# Mutating a minibinder against a WYL domain-containing protein

The target is a WYL domain-containing protein from Chloroflexota.

Target sequence: MVSASEADAIIAEHKVIAVNLRWSRDGRNYRLDAAVLSLESGHMLRLRGFVGRTNRSLAVLFENTPIRKYTVHDRHRDPVSREVIRQPHKHYWDDDWQDKRVYIPDDIRTGDPNEELLDFLAECNIELNGRYLPGTFRELSMP

Starting binder, 63 residues: SLDEALDELEKALNSKELPEEKKEQRIKSAREFVKEAKKATGEEAEEAKLDAIALFRVAIERQ

The two are predicted to dock like this:
């Protein structure tokens, strides 16, 4: 298992994705997956993204360990109240992730998954050597 | 062809003016990445191979 110090060092290194980035449909959800190379150490990693109706996440994984993670959960009030509560929030991947580094982004514009992805890449020092093909996420709004 | 891409990367790294320890570290990382890529099955396996090959090309050019 990678140490917190090693994870921080890898996140700080300049990294590259060699292919175009695009979201793929998975039922009513969307997923993103790409290989990542750290130019300084030669470590090879994965970028994974998920967008669903009630939650979305972005993660950088090294040796199947998420060394950085950004998560958004959609919180609604009870059906009695129709107010949609949109708050800055941080969320953890279940109890197994409580020990992991908590990422609270100062520079990620919350709201649009396309902007969140690009900001997350910048926060993780990942250069995209291909093109980003933005998602429209139309299936999220269908009944 | 993933194995061939790995061989090309190893040759390129061995020809670089890097400390031997750093060459060994990068080769080890690439071998582990190939090992993990070979675990992919089904329709995802081909995409994983192509992504890894593209990444190794960048590694040859920029490392």
């Amino acid at each position: 298992m990678v140490s917190a110090s090693e994870a921080d060092a890898i996140i700080a290194e300049h990294k590259v994705i060699a292919v175009n980035l695009r979201w793929s449909r998975d039922g009513r959800n969307y997923r993103l997956d790409a290989a990542v190379l750290s130019l300084e150490s030669g470590h090879m990693l994965r970028l994974r993204g998920f967008v669903g109706r009630t939650n979305r996440s972005l993660a950088v994984l090294f040796e199947n360990t998420p060394i950085r993670k950004y998560t958004v959960h959609d919180r609604h009030r009870d059906p009695v109240s129709r107010e949609v509560i949109r708050q800055p929030h941080k969320h953890y991947w279940d109890d197994d992730w409580q020990d992991k580094r908590v990422y609270i982004p100062d520079d990620i514009r919350t709201g649009d998954p396309n902007e969140e992805l690009l900001d997350f890449l910048a926060e993780c020092n990942i250069e995209l050597n291909g093109r980003y093909l933005p998602g429209t996420f139309r299936e999220l709004s269908m009944p | 062809s993933l194995d061939e891409a790995l061989d090309e990367l190893e040759k390129a790294l061995n020809s670089k003016e890097l400390p031997e320890e750093k060459k060994e570290q990068r080769i080890k990382s690439a071998r582990e990445f190939v090992k993990e890529a070979k675990k992919a099955t089904g329709e995802e396996a081909e995409e994983a191979k192509l992504d890894a090959i593209a990444l190794f090309r960048v590694a040859i050019e920029r490392q």

All structures and binding effects described here come from computation, not measurement.

## Asp51Glu

The predicted consequence of Asp51Glu is stronger binding. On the binder's third helix, Asp51 touches target Val19 and Ala35 and hydrogen-bonds to the Ala35 backbone. Glutamate keeps these contacts and also reaches Ala34, so its extra methylene may position the carboxylate better. Although binder Gln63 loses a hydrogen bond elsewhere, this variant becomes the template, the design on which further mutations are made.

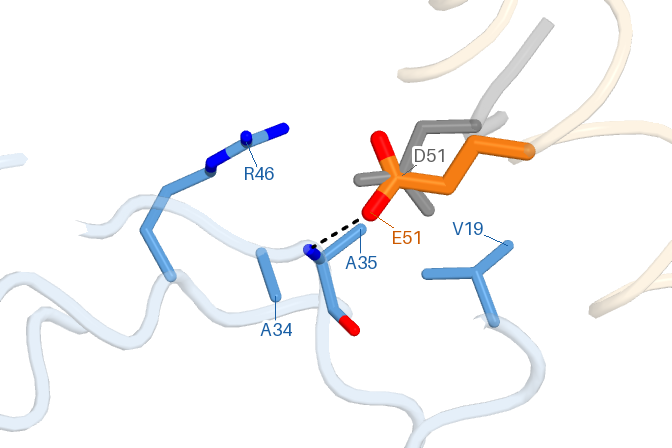
Asp51Glu beside target Val19, Ala34, Ala35 and Arg46, with the old side chain gray, the new one orange and target residues blue. Dashes in these pictures mark polar contacts in a single prediction; the discussion ignores those that don't recur across predictions.

## Glu51Asn

Swapped into the template, Glu51Asn is predicted to impair binding severely. No reliable bound structure emerges. Asparagine is shorter and uncharged, and may be a poorer partner for the backbone of target Ala35. Glu51 stays.

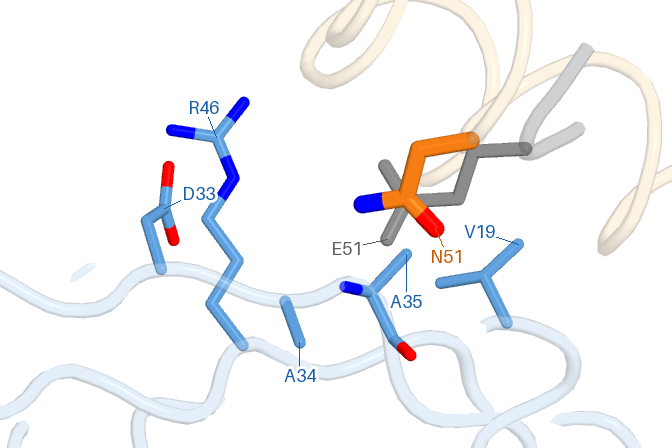
Glu51Asn near target Val19, Asp33, Ala34, Ala35 and Arg46.

## Val58Ser

Incorporating Val58Ser is expected to reduce affinity sharply. Valine on the third helix rests against target Val16, whereas the serine variant cannot be placed with confidence. A small hydroxyl group probably covers this nonpolar spot poorly, and Val58 is retained.

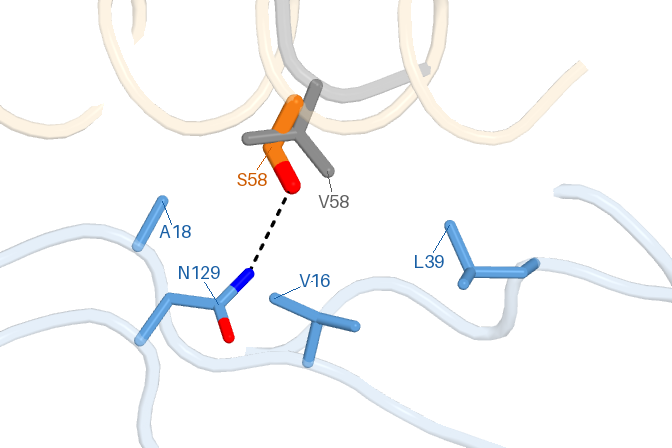
Val58Ser near target Val16, Ala18, Leu39 and Asn129.

## Glu51Leu

The Glu51Leu variant is modelled as far looser than the template. Its placement is uncertain, but leucine's side chain cannot make glutamate's hydrogen bond to target Ala35. Hydrophobic contact alone seems insufficient here, and the template stands.

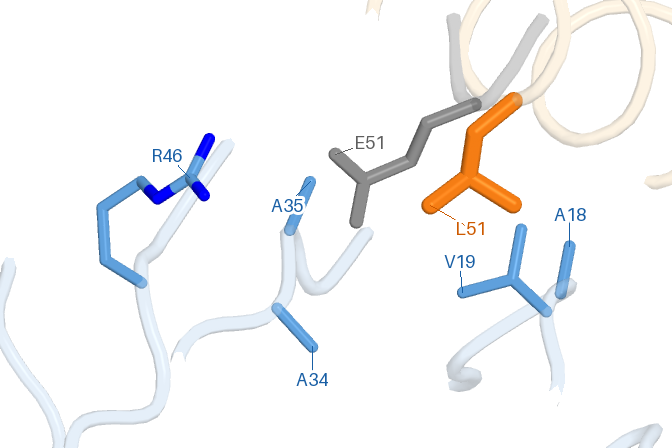
Glu51Leu, laid onto the template's pose, near target Ala18, Val19, Ala34, Ala35 and Arg46.

## Ser29Thr, Phe33Met and Gln63Val

The computed consequence of Ser29Thr, Phe33Met and Gln63Val is strengthened binding. On the second helix, Ser29 only grazes the target, while threonine hydrogen-bonds to the backbone of target Gly42 and packs against Met44. Binder Met33 keeps phenylalanine's contact with Met44 but loses Ala35. The binder's terminal residue, 63, makes no lasting contact before or after.

Nearby, binder Lys22 gains a salt bridge to target Glu40, and binder Arg26 shifts its hydrogen bond from the backbone of Glu40 to that of Leu39. No single mutation can be credited, and all three enter the template.

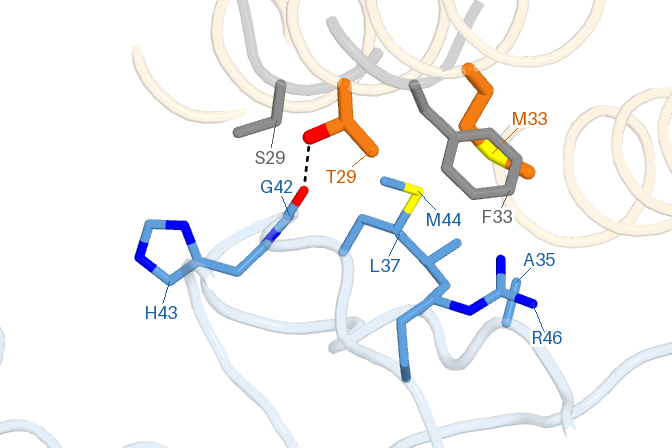
Ser29Thr and Phe33Met near target Ala35, Leu37, Gly42, His43, Met44 and Arg46.

## Gln25Tyr, Thr29Ile and Leu55Tyr

Placed in the template together, Gln25Tyr, Thr29Ile and Leu55Tyr greatly impair predicted binding. Both tyrosines add contacts: binder Tyr25 hydrogen-bonds to target His43, and binder Tyr55 to the backbone of Ala18 and Ala35. However, binder Ile29 lacks threonine's bond to Gly42, Glu51 loses its bond to Ala35, and Lys22 loses its salt bridge. The new contacts apparently fail to repay these losses, and none of the mutations is kept.

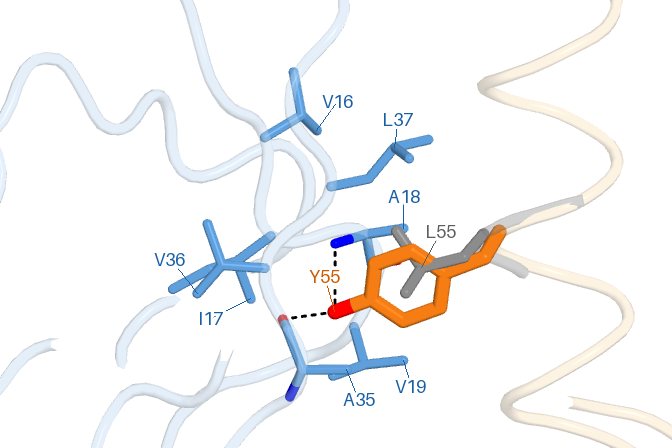
Leu55Tyr near target Val16, Ile17, Ala18, Val19, Ala35, Val36 and Leu37.

## Arg26Phe

Incorporating Arg26Phe is expected to boost affinity. Arginine on the second helix offers a hydrogen bond to the backbone of target Leu39. Phenylalanine instead lies across Leu37, Leu39, Ser41 and Gly42, where leucine side chains and a glycine plausibly suit a flat, nonpolar ring. Binder Lys22 still touches target Glu40, though without its salt bridge. This variant is the new template.

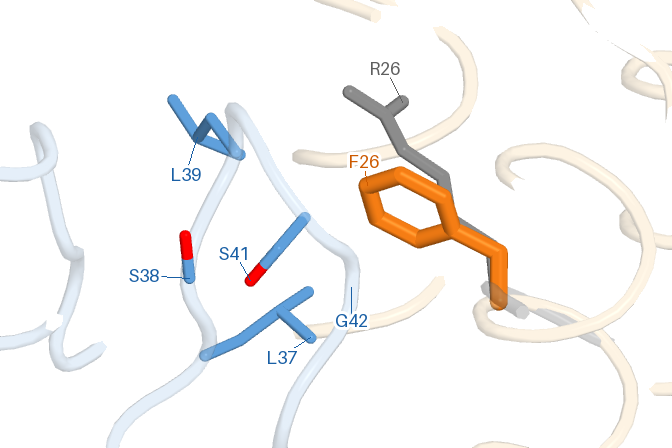
Arg26Phe beside target Leu37, Ser38, Leu39, Ser41 and Gly42.

## Glu51Lys

The Glu51Lys variant is predicted to bind more loosely than the template. Lysine still touches target Val19 but loses both the packing and the hydrogen bond at Ala35. Its amine cannot accept a hydrogen bond as a carboxylate does, which may explain the decline. Glutamate remains.

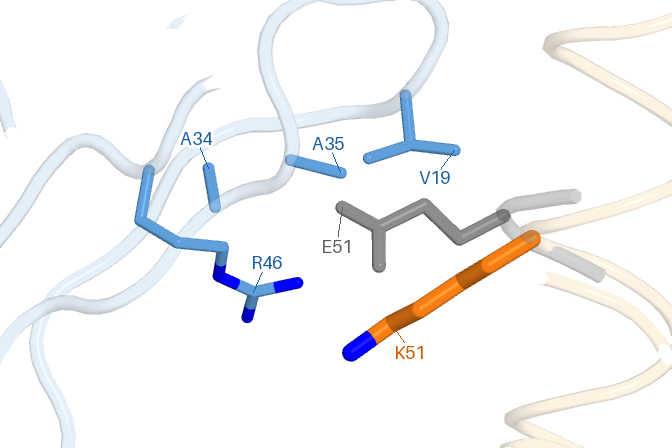
Glu51Lys near target Val19, Ala34, Ala35 and Arg46.

## Lys22Tyr, Phe26Lys and Arg62Tyr

The modelled consequence of Lys22Tyr, Phe26Lys and Arg62Tyr is much weaker binding. Binder Tyr22 only brushes target Glu40, on which lysine rested. Binder Lys26 hydrogen-bonds to the Leu39 backbone but keeps only Gly42 from the ring's packing. On the third helix, Tyr62 retains Leu39 and forfeits arginine's salt bridge to target Glu127. Any of these losses could contribute, and the template is unchanged.

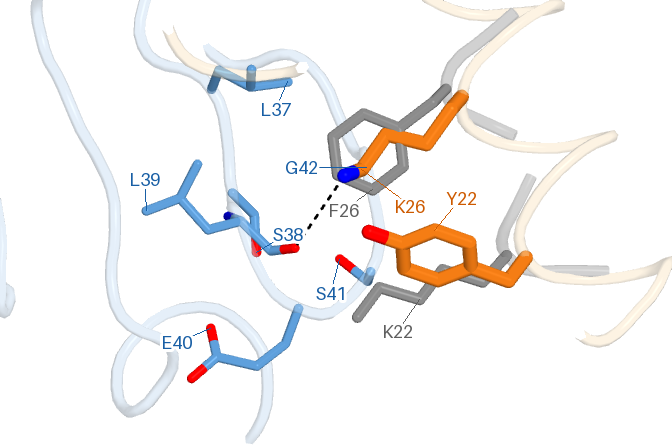
Phe26Lys and Lys22Tyr near target Leu37, Ser38, Leu39, Glu40, Ser41 and Gly42.

## Lys22Arg, Glu47Ala and Arg62His

Swapped into the template, Lys22Arg, Glu47Ala and Arg62His leave predicted binding about the same. Binder Arg22 replaces lysine's packing on target Glu40 with hydrogen bonds to the backbone of Leu39 and Glu40. Binder position 47 has no persistent contact in either form. Binder His62 keeps Leu39 but not the salt bridge to Glu127, so that bridge is either dispensable or offset by gains elsewhere. The mutations are not adopted.

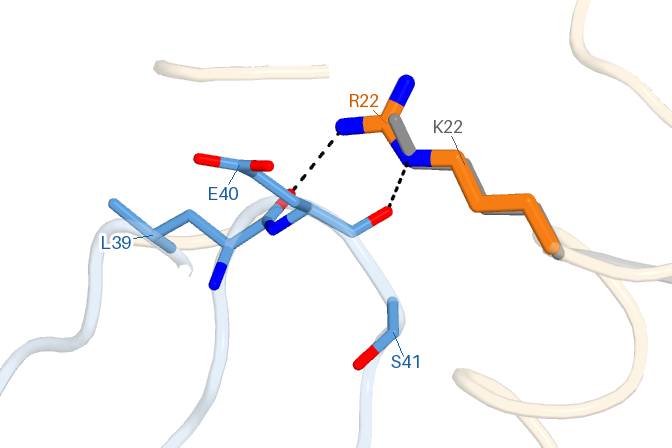
Lys22Arg beside target Leu39, Glu40 and Ser41.

## Glu51Phe

Incorporating Glu51Phe is expected to cut affinity substantially. The ring touches target Val19 but gives up Ala35, hydrogen bond included. As with leucine, a nonpolar side chain appears unable to replace the carboxylate, so Glu51 stays.

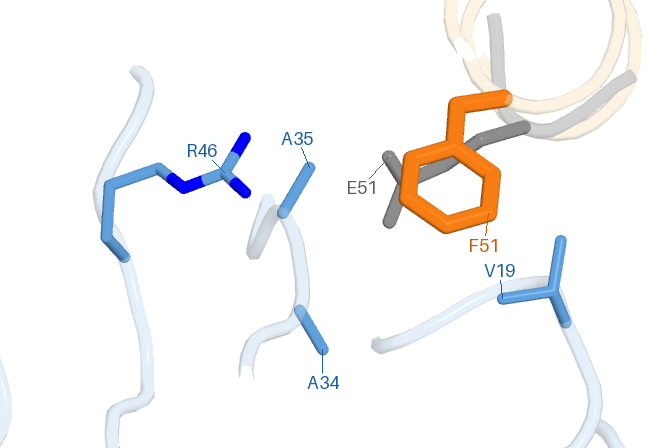
Glu51Phe near target Val19, Ala34, Ala35 and Arg46.

## Leu55Trp

The Leu55Trp variant is computed to be far looser than the template. Leucine on the third helix contacts target Ala18 and Leu37; tryptophan keeps only Leu37, and binder Val58 slips from Val16 to Ala18. The bulky ring may disturb how the helix sits, despite new polar contacts from binder Glu51 to target Arg46 and binder Arg62 to target Asn129. Leucine is kept.

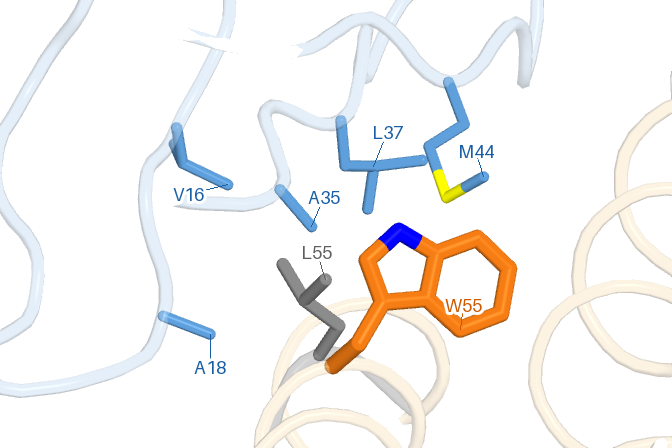
Leu55Trp near target Val16, Ala18, Ala35, Leu37 and Met44.

## Leu55Lys

The predicted consequence of Leu55Lys is greatly weakened binding. Modelling finds no convincing arrangement for the complex. Burying a charge against target Ala18 and Leu37 would presumably be costly, and Leu55 again remains.

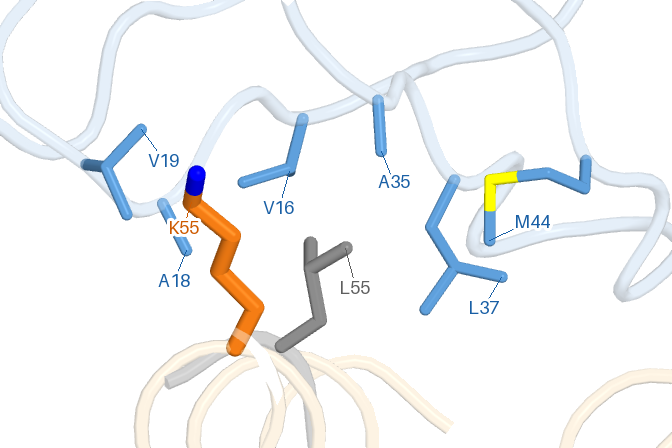
Leu55Lys, laid onto the template's pose, near target Val16, Ala18, Val19, Ala35, Leu37 and Met44.

## Phe26Asn, Ala59Val and Val63Lys

Introduced into the template, Phe26Asn, Ala59Val and Val63Lys severely impair modelled binding. Binder Ala59 and Val63 only skim target Leu37 and Leu39, respectively, whereas Phe26 packs broadly. Removing the ring is a plausible cause, but without a dependable structure the three effects cannot be separated. None is carried forward.

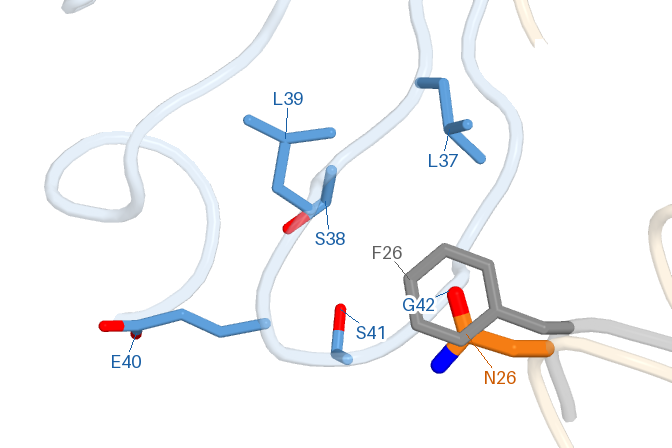
Phe26Asn near target Leu37, Ser38, Leu39, Glu40, Ser41 and Gly42.

## Glu51Arg

Incorporating Glu51Arg is expected to reduce affinity. Like lysine, arginine keeps target Val19 and loses Ala35. A positive charge may also sit poorly near target Arg46, but charge repulsion cannot be the whole story, since the neutral replacements fare worse still. Glu51 is retained.

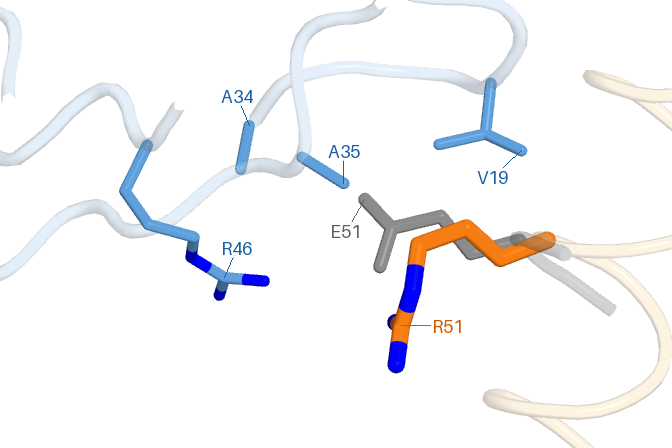
Glu51Arg near target Val19, Ala34, Ala35 and Arg46.

## Met33Asn, Glu47Tyr and Glu51Phe

The variant with Met33Asn, Glu47Tyr and Glu51Phe is predicted to be much looser than the template. Binder Asn33 still touches target Met44, and position 47 still makes no stable contact. Binder Phe51 meets Ala34 and Ala35 without a hydrogen bond, while binder Lys22 and Gln25 lose their contacts. Glu51Phe is highly unfavorable alone, so little can be inferred about the other two mutations. The template stands.

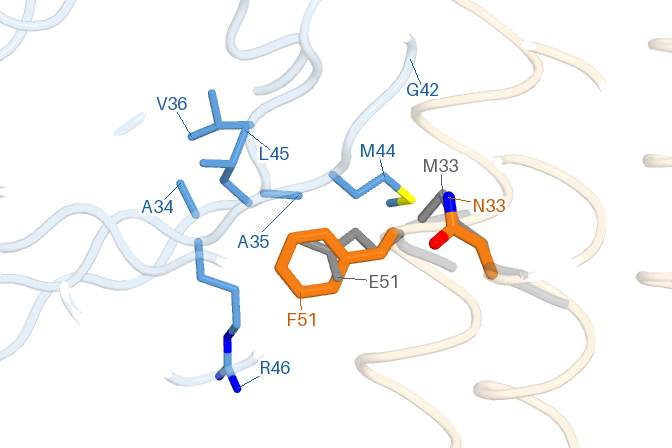
Glu51Phe and Met33Asn, with the template laid onto the new pose, near target Ala34, Ala35, Val36, Gly42, Met44, Leu45 and Arg46.

## Phe26Ala

The computed consequence of Phe26Ala is a large loss of binding. Alanine keeps none of the ring's contacts with target Leu37, Leu39, Ser41 and Gly42. This single mutation supports the inference that the ring's coverage matters, and Phe26 stays.

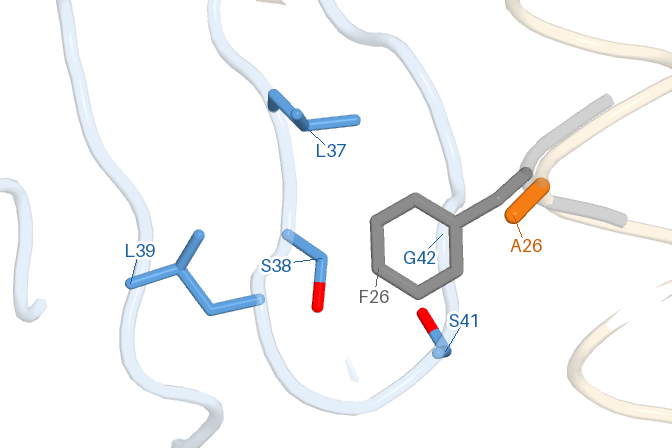
Phe26Ala near target Leu37, Ser38, Leu39, Ser41 and Gly42.

## The resulting design and the target's preferences

The best design carries Arg26Phe, Ser29Thr, Phe33Met, Asp51Glu and Gln63Val. It is predicted to bind far better than the starting binder, with a confidently modelled interface.

Final sequence: SLDEALDELEKALNSKELPEEKKEQFIKTAREMVKEAKKATGEEAEEAKLEAIALFRVAIERV

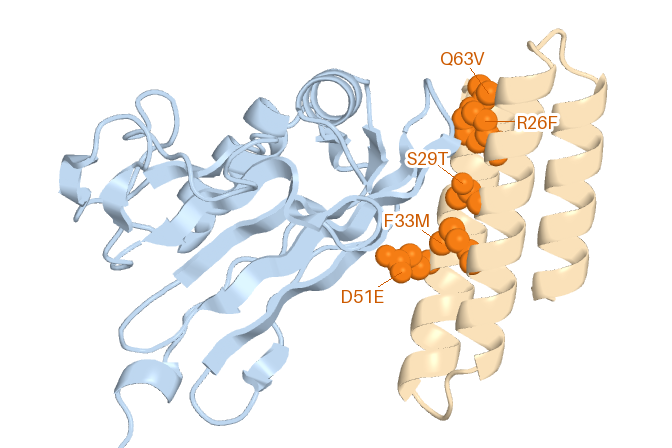
The final complex, with the target pale blue, the binder pale orange and side chains that differ from the start as orange spheres.

On the binder's second helix, the predictions favor phenylalanine at 26, covering target Leu37, Leu39, Ser41 and Gly42. Binder Thr29 and Met33 pack against target Met44, with threonine also bonding to the Gly42 backbone, although neither is tested alone.

On the third helix, they favor an acidic residue at 51, preferably glutamate, bonded to the backbone of target Ala35. Beside it, medium-sized aliphatic side chains fit best: Leu55 against target Ala18 and Leu37, and Val58 against target Val16. Binder positions 22, 47 and 62 appear more tolerant, on the evidence of one combined variant.

The predictions argue against shrinking the side chain at 26, replacing the carboxylate at 51, placing a large ring or a charge at 55, and putting a small polar residue at 58. Extra contacts elsewhere seem a poor trade for disturbing these positions.